# A nanobody against an acidic loop of a plant methyltransferase

An aspartate in a strongly acidic loop marks this site on the target, chloroplastic 2-phytyl-1,4-beta-naphthoquinone methyltransferase from Magnoliopsida. Nearby strands offer hydrophobic side chains, and a helix offers mixed charges. All structures and binding outcomes here are computed predictions, not measurements.

Target sequence: MAALLGIVSPVTFTGKHPVNSRSRRRTVVKCSNERRILFNRIAPVYDNLNDLLSLGQHRIWKNMAVSWSGAKKGDYVLDLCCGSGDLAFLLSEKVGSTGKVMGLDFSSEQLAVAATRQSLKARSCYKCIEWIEGDAIDLPFDDCEFDAVTMGYGLRNVVDRLRAMKEMYRVLKPGSRVSILDFNKSNQSVTTFMQGWMIDNVVVPVATVYDLAKEYEYLKYSINGYLTGEELETLALEAGFSSACHYEISGGFMGNLVAMR

Starting nanobody (VHH): EVQLVESGGGLVQPGGSLTLSCAASGFRLGFRSMAWYRQAPGKKRELVAGIRFFGRTYYDDSVKGRFTISRDNAKNSVYLQMNSLRAEDTAVYYCARARKKDGEWIVDVWGQGTLVTVSS

Predicted starting complex, target first:
């Protein structure tokens, strides 16, 4: 998903039946289409708005996620839910022109923005990025292909998170890591209060200026429906990873899951 | 529309050589894993050779050392060079877009097939 939104599920279902009685994989067949439309709507401005709303920390968090992935020079790496390419560009700088970066996203509009951004960059490492439209629960890649996998702001919005984690496990080489950055669902009441207050009083009002208020209110909703760090670690172990550690960032506002194959 | 079109099949004598070609359309070959399958009369379709996303190749033991799979991303094509052909290589050869998932090759697009006959 693009950074703050992380949307794979639609806004249009939020007012009724976002599906409290449905499976956690959700009745999101229609939602997948509408999430694609939503991603396409916000793609052109998404990075600048997220940077503004995070006071620049958005980029720092992405650098941390890339560092935790273990990606190094010459590696072949996958960025899932790559959006307009921020993590993929950072990964390409890490792996260099002798490496390869695959950026996969559900939104063709986000990938178009990513490709345009790529075409404007001069360094040769950026030419080693390929953009692929696809679904995180059914990856078009072979077993044991990648030295690292990243996902930024995507897992929160994936319909079947276990299936996505199993696919990340499948395509990752043994001994390699996945690094998953997202907003944190904290058990601590102070952190939960401050996160909610920030969204309600800073993020949504600012996004209203850009006619994106509804999209960013979805952020708060999707965090409430997400997993805690402990639940994420358990999910990764269930998917087959040999170890999993969730790291809280910025006082628990953000979290990064690192899992080893 | 995603299509795979094979060509280069025909009649050849034992010990001879053929090159099969597979032209892809509707998608870029680049980062896709591709495979050749064959089906002899009365037998089930079997994997002959595969070329993975990053170029690593796999061959069935019956053709190892005689067949070579390759790809040309500029021409959006996959090739099977078949040398030292034997009568048992007689089959319809199919190009496939595939991936290796959970230790098995899974095909999502088949070509129409091209007949190779090896006989005197």
């Amino acid at each position: 998903m693009a950074a703050l939104l992380g949307i794979v599920s639609p806004v249009t279902f939020t007012g009724k039946h976002p599906v409290n009685s449905r499976s956690r994989r959700r009745t999101v067949v229609k939602c997948s289409n509408e999430r694609r439309i939503l991603f396409n709507r916000i793609a052109p401005v998404y990075d600048n708005l997220n940077d503004l709303l995070s006071l620049g920390q958005h980029r720092i968090w992405k650098n941390m996620a890339v560092s935790w992935s273990g990606a190094k020079k010459g590696d072949y790496v996958l960025d899932l839910c790559c959006g307009s390419g921020d993590l993929a560009f950072l990964l390409s700088e890490k792996v260099g022109s002798t490496g390869k970066v695959m950026g996969l996203d559900f939104s063709s509009e986000q990938l178009a923005v990513a490709a345009t951004r790529q075409s404007l960059k001069a360094r040769s490492c950026y030419k080693c990025i390929e953009w692929i439209e696809g679904d995180a629960i059914d990856l078009p890649f072979d077993d044991c292909e990648f030295d690292a996998v990243t996902m930024g702001y995507g897992l929160r919005n994936v319909v079947d998170r276990l299936r996505a984690m199993k696919e990340m496990y499948r395509v990752l080489k043994p001994g390699s890591r996945v690094s998953i950055l997202d907003f944190n669902k904290s058990n601590q009441s102070v952190t939960t209060f401050m996160q909610g207050w920030m969204i309600d009083n800073v993020v949504v009002p600012v996004a209203t200026v850009y006619d994106l208020a509804k999209e960013y209110e979805y952020l708060k909703y999707s965090i409430n429906g997400y997993l805690t760090g402990e639940e994420l670690e358990t999910l990764a172990l269930e998917a087959g990873f040999s170890s999993a550690c969730h790291y809280e960032i910025s006082g628990g506002f953000m979290g990064n899951l690192v899992a080893m194959r | 529309e995603v299509q795979l079109v094979e060509s280069g099949g025909g009649l050849v004598q034992p010990g001879g050589s053929l090159t099969l070609s597979c032209a892809a359309s509707g998608f870029r070959l680049g980062f896709r894993s591709m495979a050749w399958y064959r089906q002899a009369p009365g037998k089930k379709r079997e994997l002959v050779a595969g070329i993975r996303f990053f170029g690593r190749t796999y061959y069935d033991d019956s053709v190892k050392g005689r067949f070579t799979i390759s790809r040309d991303n500029a021409k959006n094509s996959v090739y099977l060079q078949m040398n030292s052909l034997r009568a048992e290589d007689t089959a319809v050869y199919y190009c496939a877009r595939a991936r290796k998932k959970d230790g098995e090759w899974i095909v999502d697009v088949w070509g129409q097939g091209t007949l190779v006959t090896v006989s005197s």

Numbering is sequential along each chain rather than by an antibody scheme. Each variant makes one or two swaps in the binder and is compared with the baseline, the best design so far.

## The CDR1 and CDR2 face

The first swap is F53→I in CDR2, where phenylalanine rests against target M102, F141, E145 and F146. Predicted affinity increases, and I53 enters the baseline. Isoleucine keeps only the F141 and E145 contacts. The smaller side chain may fit more easily, but the contacts alone do not explain the gain.

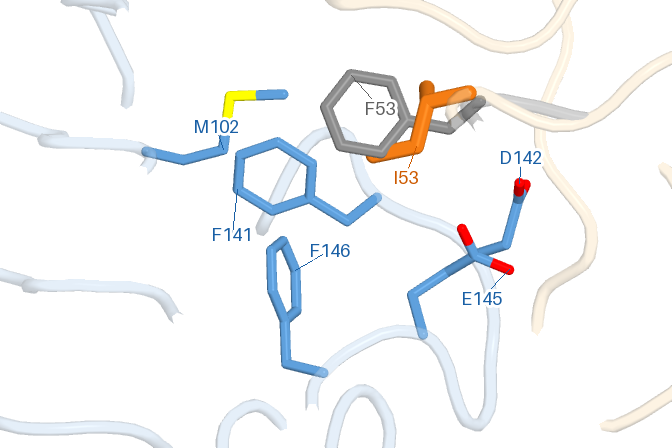
F53→I near target M102, F141, E145 and F146, with the old side chain gray, the new one orange and target residues blue. Here and below, any dashes link polar atoms that lie close in one sampled model; only those that persist from model to model count as bonds in the text.

In CDR1, R32→V replaces an arginine that lies against target P140. Predicted affinity decreases, so R32 stays. Valine finds no lasting contact, probably because it is too short to reach the proline ring.

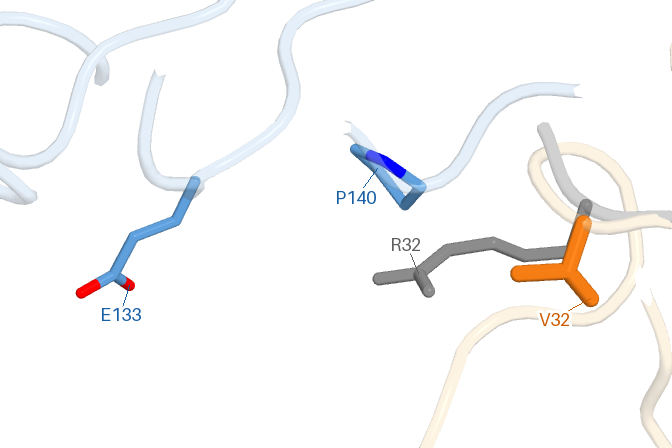
R32→V beside target E133 and P140.

The next variant pairs R32→F, at the same proline contact, with R52→Y. Binder R52 forms salt bridges with target D142 and E145 and a hydrogen bond to the D143 backbone. Predicted affinity decreases sharply, and the baseline stands. F32 has no steady partner, Y52 keeps only the packing, and binder K100 stops packing against target D142. Losses at both swapped positions may contribute.

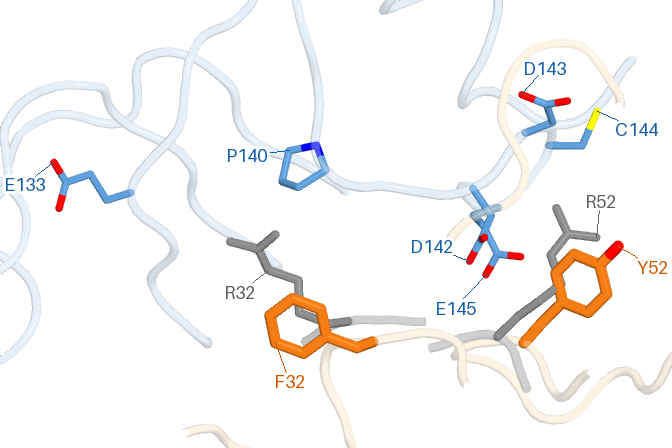
R52→Y and R32→F with target P140, D142, D143 and E145.

## CDR3 between loop and helix

K101→R changes a lysine that bridges to target D138 and E167 while lying against R170. Although the charge is conserved, predicted affinity decreases and K101 is kept. Arginine holds E167 but loses D138, and sits near positively charged target R163 as well as R170. Lysine's compact tip seems better suited to these mixed charges.

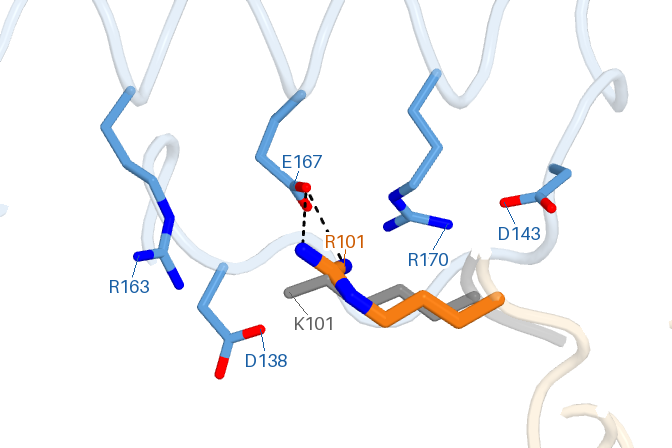
K101→R among target D138, R163, E167 and R170.

R99→V comes together with D102→K. Binder R99 pairs with target D138, hydrogen-bonds to the L139 backbone and touches P140, while binder D102 bonds through its backbone to the like-charged target D143. The result is a decrease in predicted affinity, and neither swap is retained. K102 keeps the backbone bond, and V99 settles against target F141 and D142. Losing the polar contacts at position 99 may outweigh any relief of repulsion at 102.

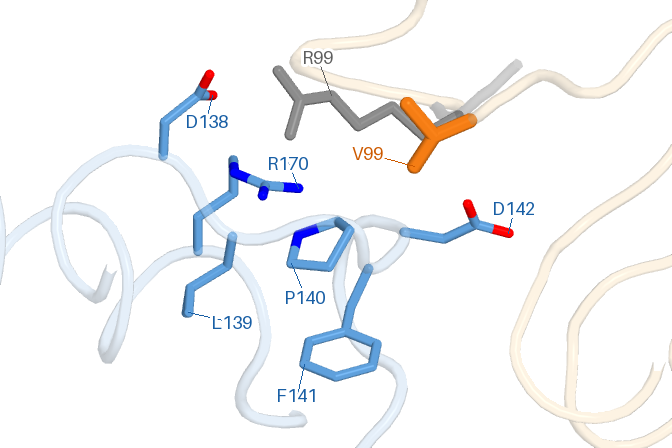
R99→V along target D138, L139, P140, F141 and D142.

Another variant combines I53→F, at the contact with target F141 and E145, and K101→Y, at the salt bridges to target D138 and E167. A large decrease in predicted affinity leaves the baseline unchanged. F53 touches only target M102, Y101 hydrogen-bonds to target R163 and E167, and binder R28 loses its salt bridge to target E130. Undoing the earlier gain probably costs something, and neutral tyrosine may add to the loss.

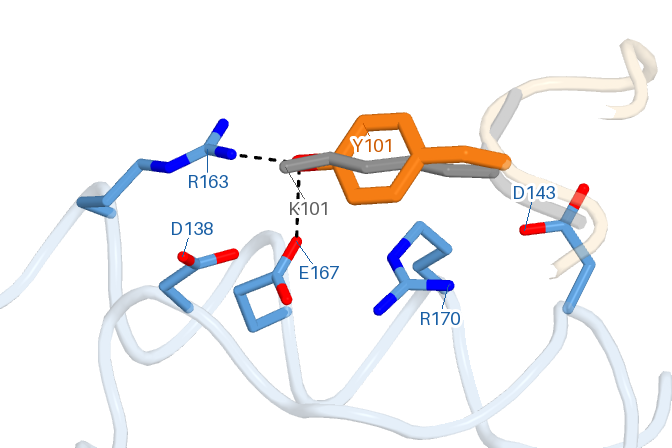
K101→Y near target D138, R163, E167 and R170.

S33→R alters a CDR1 serine that hydrogen-bonds to target D142, while K101→L replaces the partner of target D138 and E167. Predicted affinity decreases steeply, and both swaps are dropped. The complex cannot be modelled reliably, so there are no new contacts to interpret. Crowding at 33 and lost charge at 101 are only possibilities.

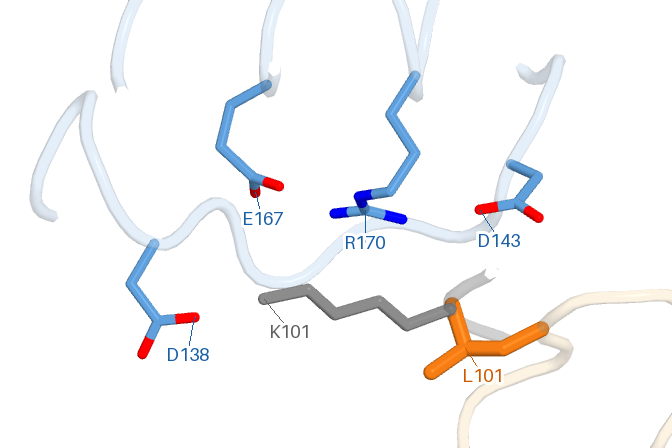
The site of K101→L, with target D138, E167 and R170.

## CDR1 and the target strands

R28→Y replaces the arginine paired with target E130, and D102→E lengthens the acid whose backbone bonds to target D143. Predicted affinity decreases, so the baseline holds. E102 preserves that bond, Y28 makes no stable contact, and binder R56 comes near the like-charged target K173. The missing salt bridge is a plausible cause, though the swaps are not tested separately.

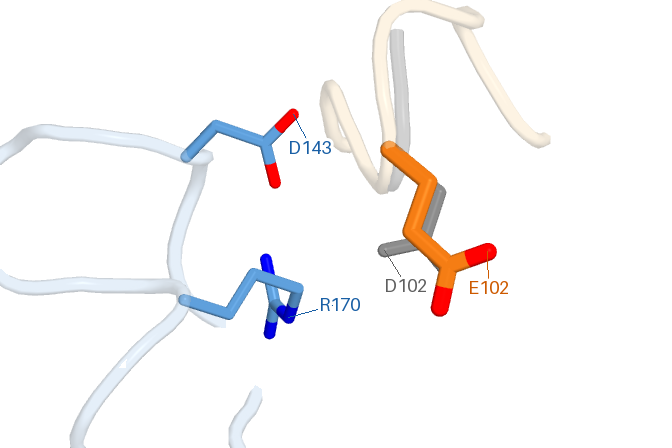
D102→E beside target D143 and R170.

Combining R28→Y with R32→E changes the residues that meet target E130 and P140. This variant is set aside because predicted affinity decreases. Neither new side chain engages steadily, binder R99 loses its bond to target L139, and binder R56 again approaches target K173. Trading two positive charges for a negative one probably suits this acidic surface poorly.

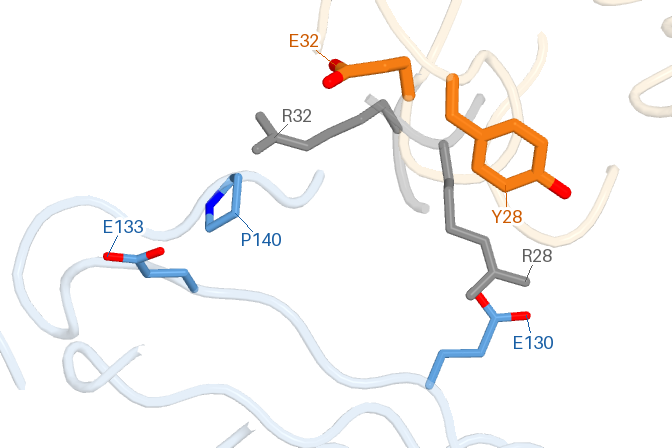
R28→Y and R32→E with target E130, E133 and P140.

R32→I puts a branched hydrophobic residue where arginine touches target P140. Predicted affinity decreases, and arginine remains. Like valine, isoleucine makes no persistent contact, suggesting that hydrophobicity cannot substitute for arginine's reach or charge.

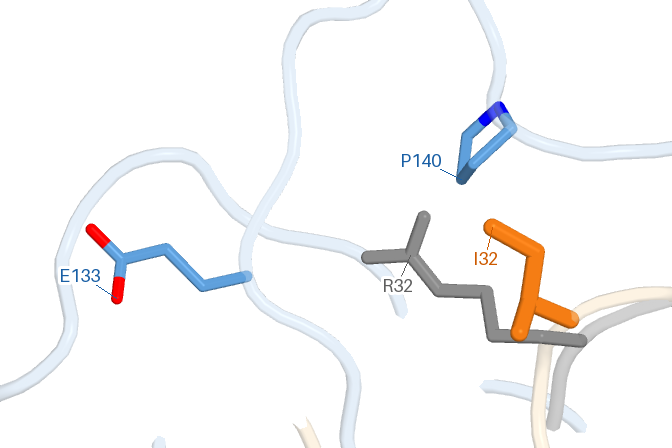
R32→I beside target E133 and P140.

R32→Y changes that proline contact again, now with F54→V in CDR2. Binder F54 spans target Y76, K100, M102, E145 and F146. The decrease in predicted affinity is large, and neither swap is kept. Y32 rests on target I132, and V54 only grazes target E145. Other contacts shift too, with binder I53 leaving target F141 for Y76, so the pair may displace this whole face.

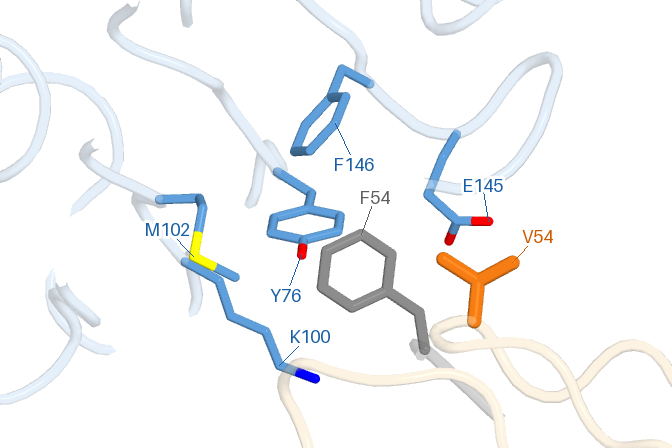
F54→V with target Y76, K100, M102, E145 and F146.

F54→A alone removes the ring from that same broad patch. Predicted affinity is about unchanged, and the baseline keeps F54. Alanine touches only target Y76 and some neighbouring packing is lost, but binder R28 gains hydrogen bonds to the backbone of target K127 and I129, which may compensate. Loss of the ring is therefore unlikely to explain the preceding result by itself.

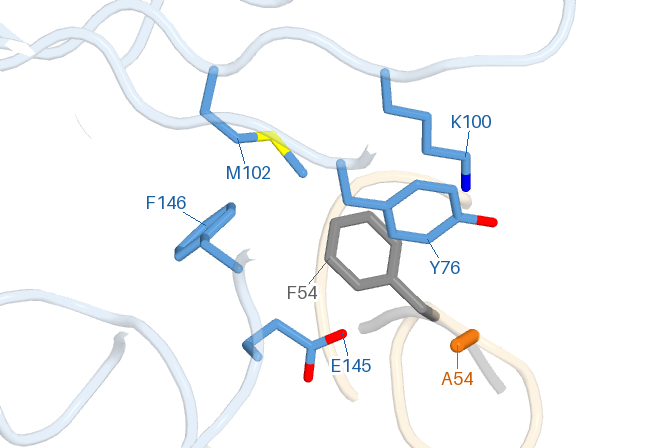
F54→A with target Y76, K100, M102, E145 and F146.

## The flanks and centre of the acidic loop

F31→G removes a ring lying on target E130 and I132, while D102→W replaces the acid next to target D143. Predicted affinity increases, and both swaps join the baseline. G31 only brushes the surface, whereas W102 keeps the backbone bond to D143 and lies against target Y169 and R170. Binder I53 also reaches target F146, and the backbone of binder K100 bonds to target R170. New helix packing, less repulsion and less crowding in CDR1 could each contribute.

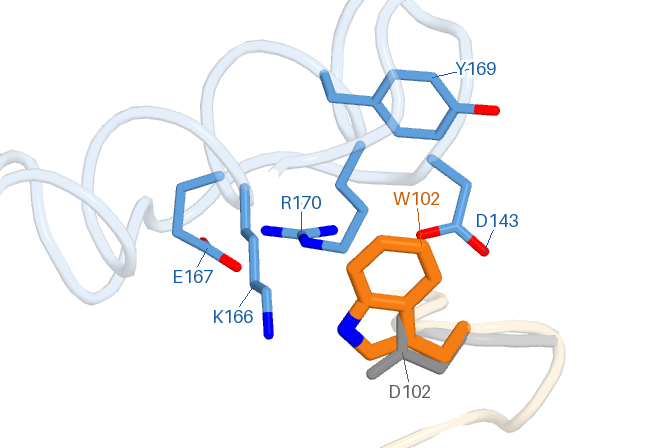
D102→W near target D143, K166, Y169 and R170.

R52→K shortens the side chain that bridges to target D142 and E145 and bonds to the D143 backbone. With lysine, predicted affinity decreases, so the swap is not adopted. K52 still lies against D142 and E145 but makes none of those polar links. Positive charge without suitable bonding geometry appears insufficient here.

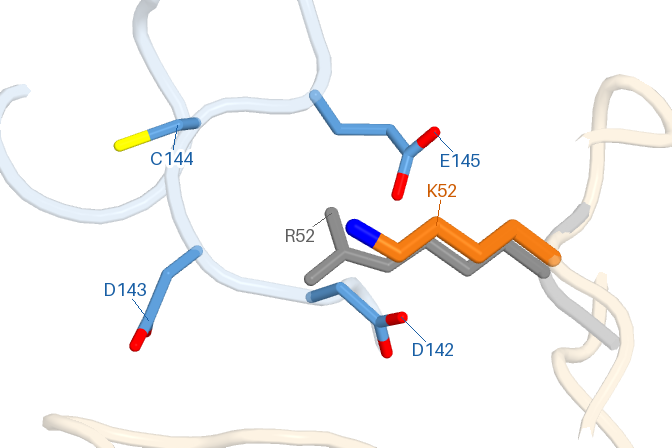
R52→K beside target D142, D143 and E145.

R52→S changes that same network, and R99→H replaces the arginine contacting target D138, L139, P140 and F141 near the positive R170. Predicted affinity increases, making this variant the baseline. S52 hydrogen-bonds to target E145, while binder R56 now forms a salt bridge with E145 and bonds to the backbone of target D143 and C144. H99 gives up the D138 bridge but keeps the L139 bond and lies along P140, F141 and D142. Serine may make room for R56, and histidine may ease repulsion from R170, but their effects cannot be separated.

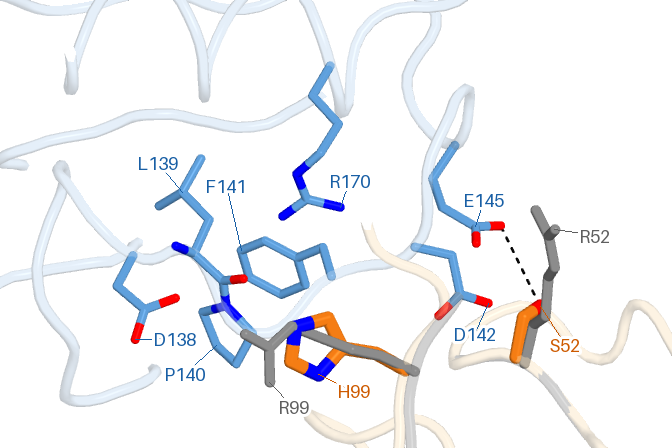
R99→H and R52→S with target L139, P140, F141, D142, E145 and R170.

## The whole interface

The best design overall carries F31→G, R52→S, F53→I, R99→H and D102→W, and its predicted affinity is far above that of the start. Its interface is modelled with confidence.

Final sequence: EVQLVESGGGLVQPGGSLTLSCAASGFRLGGRSMAWYRQAPGKKRELVAGISIFGRTYYDDSVKGRFTISRDNAKNSVYLQMNSLRAEDTAVYYCARAHKKWGEWIVDVWGQGTLVTVSS

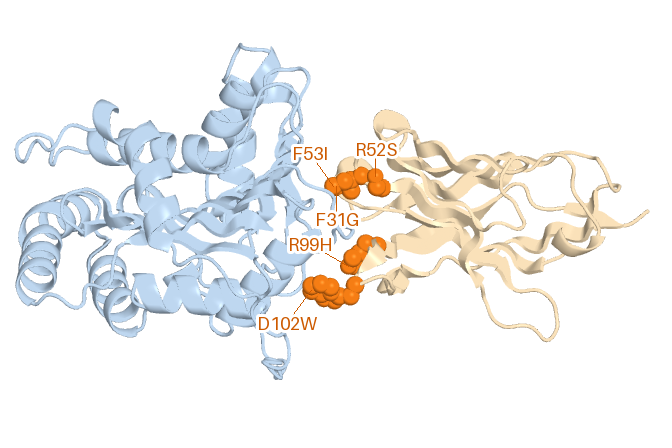
The final complex, with the target pale blue, the binder pale orange and side chains that differ from the start as orange spheres.

The predictions favor a binder that lines the target's acidic loop with hydrogen bonds. Binder S33, S52, R56 and H99 supply them through side chains, and binder residues 100 to 103 through their backbone. Around this core, the favored binder has lysine at 101 to bridge target D138 and E167, arginine at 32 to reach target P140, and probably arginine at 28 for target E130.

For packing, the predictions prefer isoleucine to phenylalanine at binder position 53, while 54 tolerates alanine despite its ring's broad contacts. Tryptophan at 102, against the target helix, is favored together with glycine at 31, just as serine at 52 is favored together with histidine at 99.

The swaps to avoid, by these predictions, are short branched residues at 32, changes that strip positive charge from CDR1, and replacements at 52 or 101 that lose polar links without adequate substitutes. Even an exchange between lysine and arginine lowers predicted affinity at those two positions.